# Shaping a minibinder for a Chryseobacterium ADP-ribosylglycohydrolase

A tryptophan on one of the target's helices is the landmark of this binding site, with a glutamate nearby and nonpolar surface stretching away from it. The target is an ADP-ribosylglycohydrolase from Chryseobacterium, or possibly one domain of it, and the binder is a 69-residue minibinder with two helices. Every structure and outcome here is a prediction, with no binding experiment behind it.

Target sequence: MEGTKAIALAAALAVREKLDMEIFDQQDFIRIIQNELSDSDMKSKLNKCLYLDGNPSKELLVKTLGNGTGMTAQDTVPLVIWMLSRYRYDLEECLWNTVSILGDRDTTCAMAGGVSILCCKENTIPGWASTIENWKKSRFYEH

Starting binder: MPRDPAELRRVFSRMEDHLEEVFEEFFEGVAEFARSEDDETRAAMLDVVRERMRDLREIFRRLAAARRQ

In silico complex, binder last:
Amino acid sequence: MEGTKAIALAAALAVREKLDMEIFDQQDFIRIIQNELSDSDMKSKLNKCLYLDGNPSKELLVKTLGNGTGMTAQDTVPLVIWMLSRYRYDLEECLWNTVSILGDRDTTCAMAGGVSILCCKENTIPGWASTIENWKKSRFYEH
Amino acid sequence: MPRDPAELRRVFSRMEDHLEEVFEEFFEGVAEFARSEDDETRAAMLDVVRERMRDLREIFRRLAAARRQ
């Protein structure tokens, strides 16, 4: 399944960044994943992602990559990869942008949020999600 | 575009149903991508995945408990 493979590779890149092994800019993130795939439709969509640098409008993103109304990985995974290439270090922004374009679909949110949490800064986790940090600081957690 | 915190909480809660499957794929992908690394580095990479999965499970446990209040 090429779509789930692409997301798993994104996770691997995020882990390398978490461990300070590498830092990938937006273009390198996408290109590395693209190079590991063999599905020509997926690679073509990821190639279009490379031209979506700068601050593309929501309308341009949807026109270029779709908004996930199709039922295939070719319709949703490239947009998730694009979101991660730009927002992965900020979990809240990553999720908001994913929902804004793709809707609140369980699988796309799990993919985007799952990868982002591997490498995001702790201070970008939404307040209710960062309860782990507050719990670890409370007197109940520390003994 | 209004950002309602309750909407983001609902999104995060829905992720829970799929995170086990997604993280199983992450574990396989990280293992594959780390094949060329030494054993210590590969283990550290896989530990990141395990640790973040545990963190997410704890978040969801707390969210479930809070909803029962």

The landmark is target Trp96, which meets the binder's N-terminal end. Mutations are always in the binder. Each variant is made from the baseline, the best design so far, and is compared with it. Its mutations carry forward only if it becomes the new baseline.

## 1. What does His18Phe + Phe26Leu do?

Computed binding stays about level. On the binder's first helix, Phe18 keeps the histidine's contact with target Asp106 but loses Thr107. Binder Leu26 still lies against target Ile7, Ala11, Gly114 and Val115, though it no longer reaches Ala8 or Leu118. A smaller hydrophobic side chain seems to cover enough of this nonpolar patch.

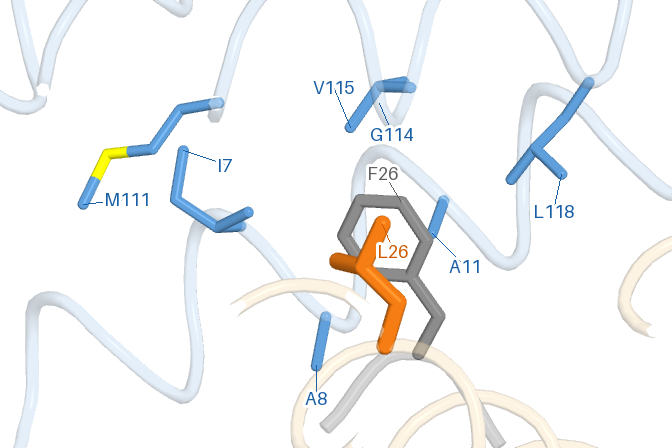
Phe26Leu near target Ile7, Ala11, Val115 and Leu118, with the old side chain gray, the new one orange and target residues blue. Only one of the repeated predictions is pictured each time, with dashes for its possible hydrogen bonds; the description keeps to bonds found in a majority of the models.

## 2. How does Leu19Val + Phe23Ile + Met45Tyr fare?

It is far less likely to bind, by the model. Binder Phe23 rested on target Gly114 and Leu118, whereas Ile23 finds no lasting partner, and shortening binder Leu19 removes a faint touch on target Ala110. On the second helix, Tyr45 keeps the methionine's contacts and adds a hydrogen bond to target Arg16. The binder also moves on the target. Lost nonpolar cover may outweigh the new bond.

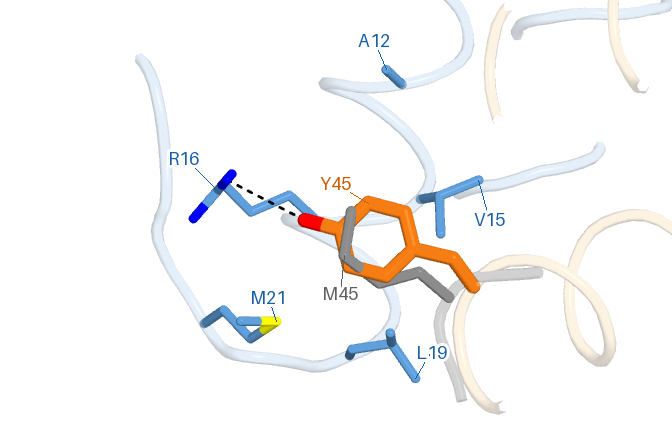
Met45Tyr beside target Val15, Arg16, Leu19 and Met21.

## 3. What comes of Arg14Gln + Phe26Leu?

Predicted binding hardly moves. Binder Arg14 formed a salt bridge with target Asp104. Gln14 hydrogen-bonds to that aspartate instead, while binder Arg10 takes up a salt bridge with it, which may compensate. Binder Leu26 again covers a reduced patch, here target Ala11, Gly114 and Val115.

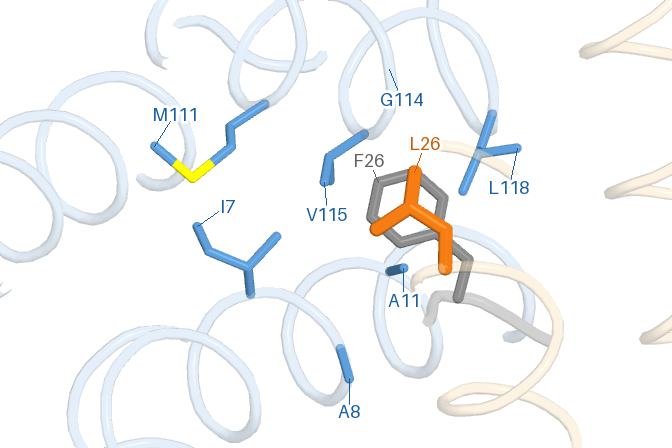
Phe26Leu with target Ala11, Gly114, Val115 and their neighbors.

## 4. What happens with Arg14Gly + Met53His + Asp55Leu?

Computed binding goes up, and this variant becomes the baseline. On the second helix, Asp55 had no stable partner, but Leu55 settles against target Ile117, a natural pairing of hydrophobic side chains. Binder position 53 stays out of steady contact before and after.

Binder Gly14 gives up the arginine's bonds to target Asp104. Meanwhile binder Glu7 sheds an unfavorable approach to that aspartate and forms a salt bridge with target Arg105. Either the new packing or the rearranged charges could account for the gain.

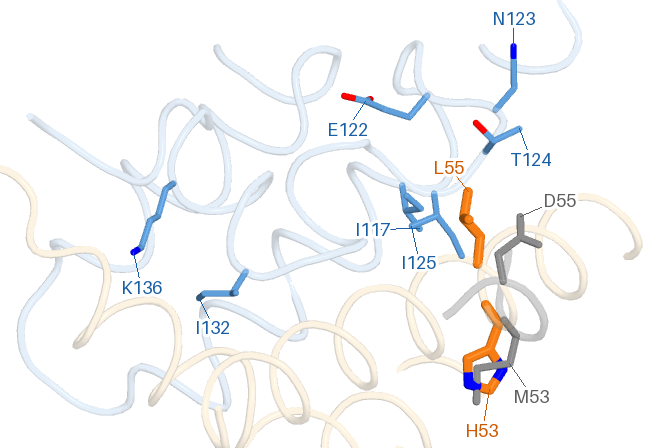
Asp55Leu and Met53His near target Ile117, Asn123 and Ile125.

## 5. Where does Arg9Ile + Phe26Arg + Val30Leu lead?

Computed binding goes down sharply. Binder Arg26 hydrogen-bonds to the backbone of target Met111 but abandons the phenylalanine's contacts with Ala11, Gly114 and Leu118. Placing a charge on such a nonpolar surface is probably costly. Binder Ile9 loses the arginine's contact with target Trp135, while Leu30 adds target Val15 to the alanines that valine already touched.

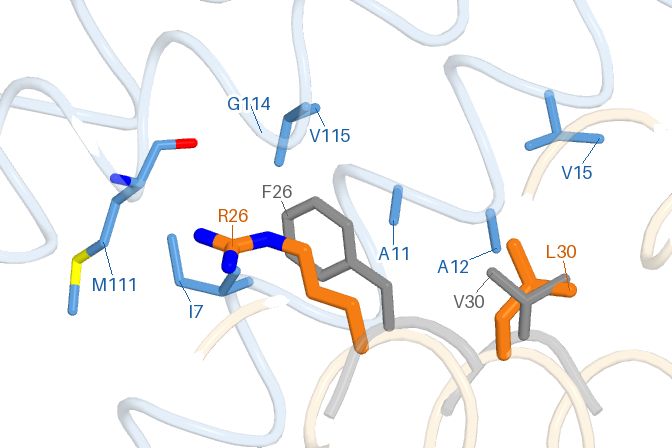
Phe26Arg and Val30Leu among target Ile7, Ala11, Ala12, Val15 and Met111.

## 6. What is the effect of Val11Ile + Val48Phe?

The pair is expected to hurt. Binder Val48 fitted against target Val15, Lys18 and Leu19. Phe48 keeps only the lysine and reaches toward target Leu118 and Tyr141, and the binder sits differently, losing the salt bridge from its Glu37 to target Arg16. The ring may be too bulky for the valine's place. Binder Ile11 retains target Val99 and Arg105 but lets go of Cys109.

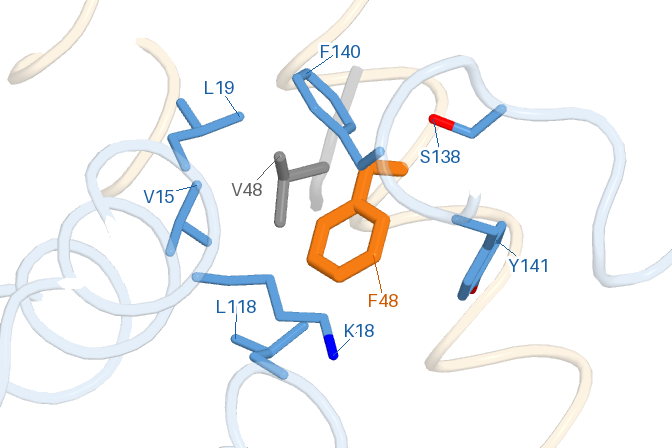
Val48Phe with target Val15, Lys18, Leu19, Leu118 and Tyr141.

## 7. How does the model judge Arg3Gln + Phe23Asp + Val49Leu?

It finds the variant less likely to bind. In the binder's opening loop, Arg3 paired with target Glu93 and lay against Trp96, and the neutral Gln3 does neither. Binder Asp23 leaves target Gly114 and Leu118, a surface with little to offer a carboxylate. Binder Leu49 firms up a marginal contact with target Leu118, apparently too little to make up for these losses.

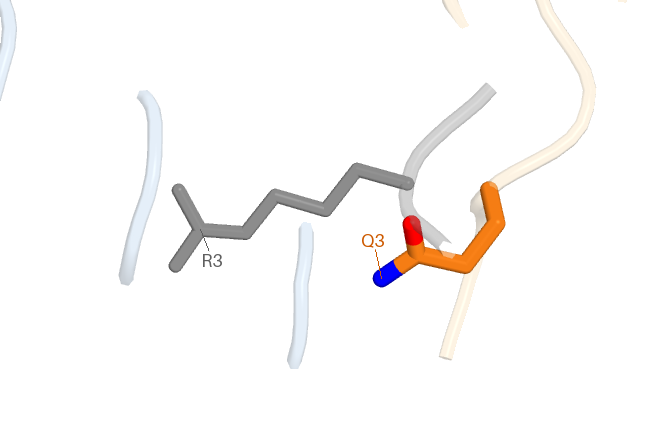
Arg3Gln, with the old binder laid onto the new pose and no target residue close enough to be drawn.

## 8. What does Phe26Tyr + Leu55Met + Arg62Phe bring?

The prediction is essentially unchanged. Binder Tyr26 keeps most of the phenylalanine's contacts and adds a hydrogen bond to the backbone of target Gly114, so there seems to be room for a hydroxyl. Binder Met55 trades target Ile117 for Glu122. Binder Phe62 meets target Thr131 and Ile132, where the arginine only grazed Ala129 and Ser130.

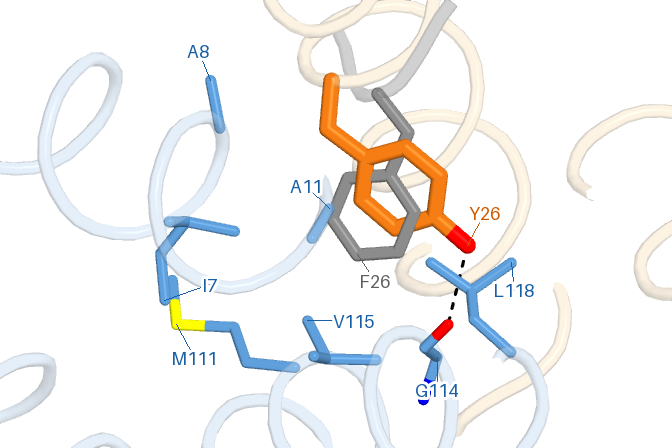
Phe26Tyr beside target Ala11, Gly114, Val115 and Leu118.

## 9. How does Phe26Arg + Gly29Trp turn out?

Computed binding goes down. Binder Arg26 hydrogen-bonds to the backbone of target Gly114 but loses Ile7, Ala11, Val115 and Leu118. Binder Trp29 lies against target Thr4 and Ala8, where glycine made almost no contact. As in variant 5, a backbone hydrogen bond looks like a poor exchange for broad hydrophobic cover, although the tryptophan could share the blame.

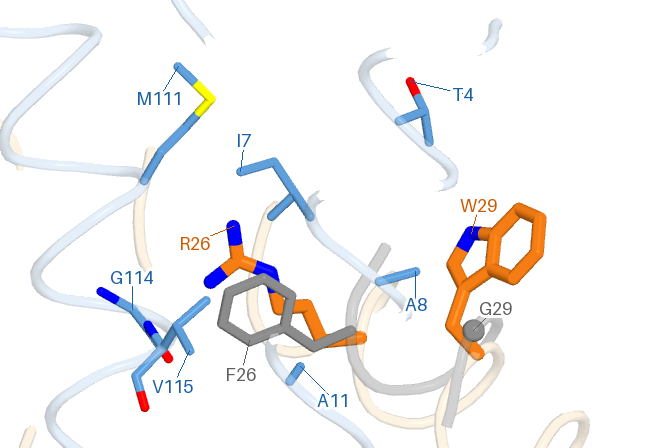
Phe26Arg and Gly29Trp near target Thr4, Ala8 and Gly114.

## 10. What follows from Phe12Tyr + Val49Leu + Leu63Val?

The set is expected neither to help nor to hurt. Binder Tyr12 keeps target Leu95 and adds Pro126 and Trp128, and binder Leu49 closes in on target Val15 and Leu118. The shorter Val63 holds target Trp128 but loses Trp135. These conservative changes may offset one another. Since Leu49 is tolerated here, the other mutations are the likelier cause of the drop in variant 7.

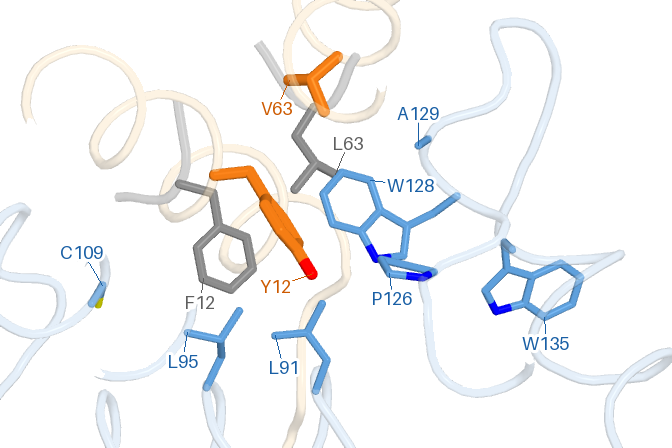
Phe12Tyr and Leu63Val around target Leu95, Pro126, Trp128 and Trp135.

## 11. What does the model make of Val11His + Val30Leu + Arg62Phe?

It rates binding as less likely. Binder His11 gains a hydrogen bond to target Arg105 and keeps Val99, but loses Cys109, and a polar ring may suit that spot poorly. Binder Leu30 stays on target Ala12 and loses Ala11. Binder Phe62 reaches target Ile132 and Trp135. It also appeared in the neutral variant 8, so suspicion falls more on positions 11 and 30.

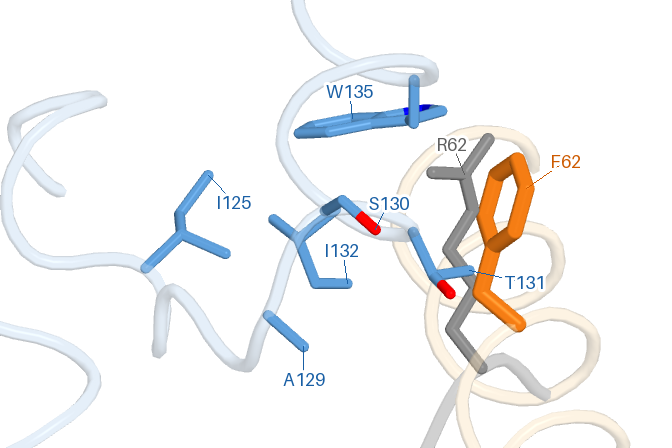
Arg62Phe with target Ala129, Ser130, Ile132 and Trp135.

## 12. What results from Val11Ile + Ala66Arg?

The pair is expected to help, and it becomes the new baseline. Binder Ile11 holds target Val99 and Cys109 and exchanges Arg105 for Trp96, plausibly filling this nonpolar spot better. Near the binder's C-terminus, Arg66 reaches target Ala129, where alanine had no steady contact. Binder Glu7 also regains target Trp96.

Neither mutation is tested alone. Ile11 was present in variant 6 as well, which suggests that Phe48 drove that decline.

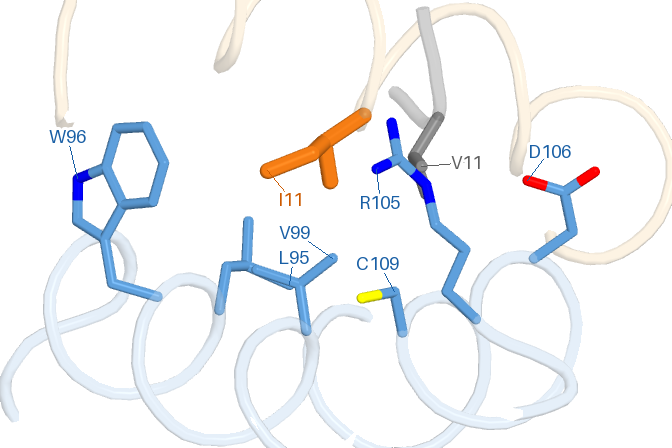
Val11Ile among target Trp96, Val99, Arg105 and Cys109.

## 13. How does Phe26Met + Val48Tyr + Val49Leu compare?

By the model, it is much less likely to bind. Binder Met26 keeps target Ile7, Ala11 and Gly114 but loses Val115 and Leu118. Binder Tyr48 leaves target Leu19 and hydrogen-bonds to the backbone of Leu118, which binder Leu49 also contacts. Because leucine was tolerated at both 26 and 49, another large ring at 48 is the leading suspect, though the flexible methionine may contribute.

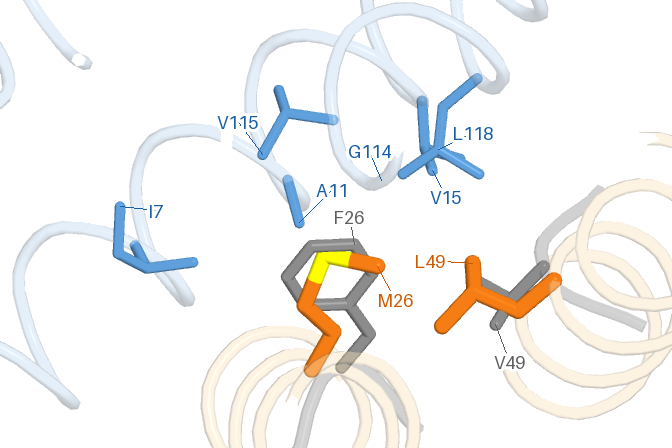
Phe26Met and Val49Leu near target Ile7, Ala11, Gly114 and Leu118.

## 14. What happens with Arg9Tyr + Phe23Val + Phe33Asn?

Computed binding falls. Binder Tyr9 loses the arginine's packing and backbone hydrogen bond with target Trp128, and binder Val23 falls short of target Gly114 and Leu118. Binder Phe33 spanned target Lys5, Ala8, Leu9 and Ala12. Asn33 keeps only Ala12, while hydrogen-bonding to target Arg16. All three mutations give up packing, so any of them could be responsible.

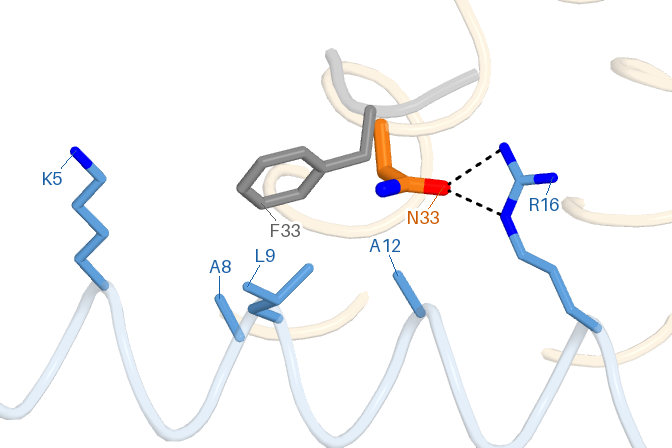
Phe33Asn beside target Lys5, Ala8, Leu9, Ala12 and Arg16.

## 15. Where does Met1Ile + Pro5Trp + Arg10Phe leave the design?

These mutations are expected to hurt a great deal. Binder Ile1 loses the methionine's contact with target Val99, and Phe10 loses the arginine's light touch on target Arg105. Binder Pro5 sat against target Trp128, but Trp5 lies by Glu92 and Pro126. The binder shifts, and its Leu8 comes away from target Glu92 and Trp128. The bulky indole may unseat this end of the helix.

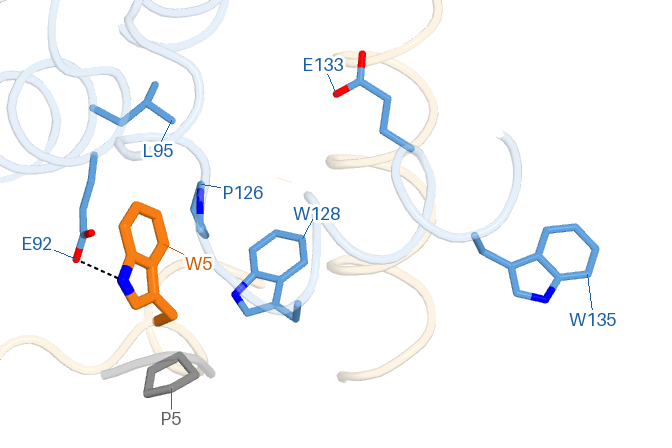
Pro5Trp near target Glu92, Pro126 and Trp128.

## 16. What does Phe33Tyr + Leu55Tyr do?

Computed binding holds about steady. Binder Tyr33 keeps target Ala8, Leu9 and Ala12, losing only Lys5. Binder Tyr55 leaves target Ile117 and lies along the loop from Glu122 to Ile125, hydrogen-bonding to the backbone of Thr124. Elsewhere, binder His18 loses its hydrogen bond to target Thr107. Both mutated positions appear to accept tyrosine without a net gain.

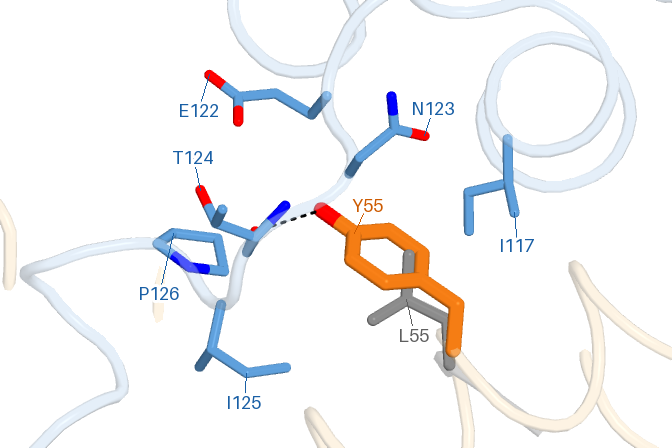
Leu55Tyr with target Ile117 and the loop from Glu122 to Pro126.

## Which design comes out best?

Variant 12 does, carrying Val11Ile + Arg14Gly + Met53His + Asp55Leu + Ala66Arg. The model finds it far more likely to bind than the starting design and is confident in its interface.

Final binder: MPRDPAELRRIFSGMEDHLEEVFEEFFEGVAEFARSEDDETRAAMLDVVRERHRLLREIFRRLAARRRQ

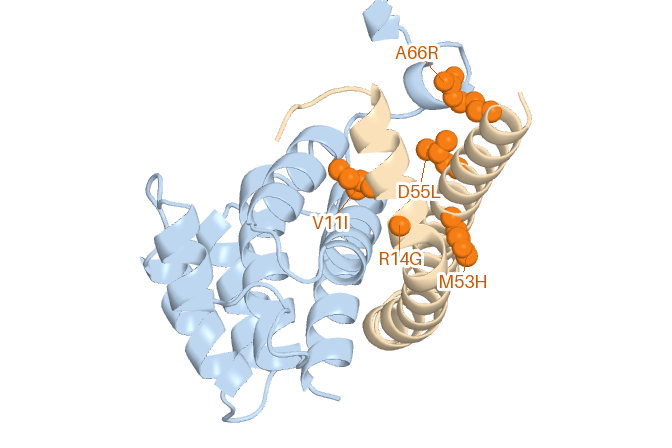
The final complex, with the target pale blue, the binder pale orange and side chains that differ from the start as orange spheres.

## What does this target want from a binder?

The predictions favor a long hydrophobic face, though mutations always came in groups and the role of each is inferred. On the binder's first helix, Leu8, Ile11, Phe12 and Met15 cover the target surface around Leu95, Trp96, Val99, Cys109 and Trp128. Binder Phe23 lies over target Gly114 and Leu118, and every variant that replaces it is predicted to bind less well. Position 26 favors phenylalanine, tyrosine or leucine against target Ala11 and Val115, and position 33 favors an aromatic ring along target Ala8, Leu9 and Ala12.

On the second helix, the model favors a compact valine at 48, against target Val15 and Leu19, and a sizable uncharged residue at 55, near target Ile117 and the following loop. The best design also keeps salt bridges from binder Arg3, Glu7 and Glu37 to target Glu93, Arg105 and Arg16, respectively, and a hydrogen bond from binder Arg9 to the backbone of target Trp128. Arginine at binder position 14 appears dispensable.

The predictions argue against a charge at binder position 23 or 26 and against large rings at 5 or 48. More tentatively, they disfavor histidine at 11, leucine at 30 and replacing Arg9. A new hydrogen bond brings no computed gain in these variants when it comes at the cost of nonpolar packing.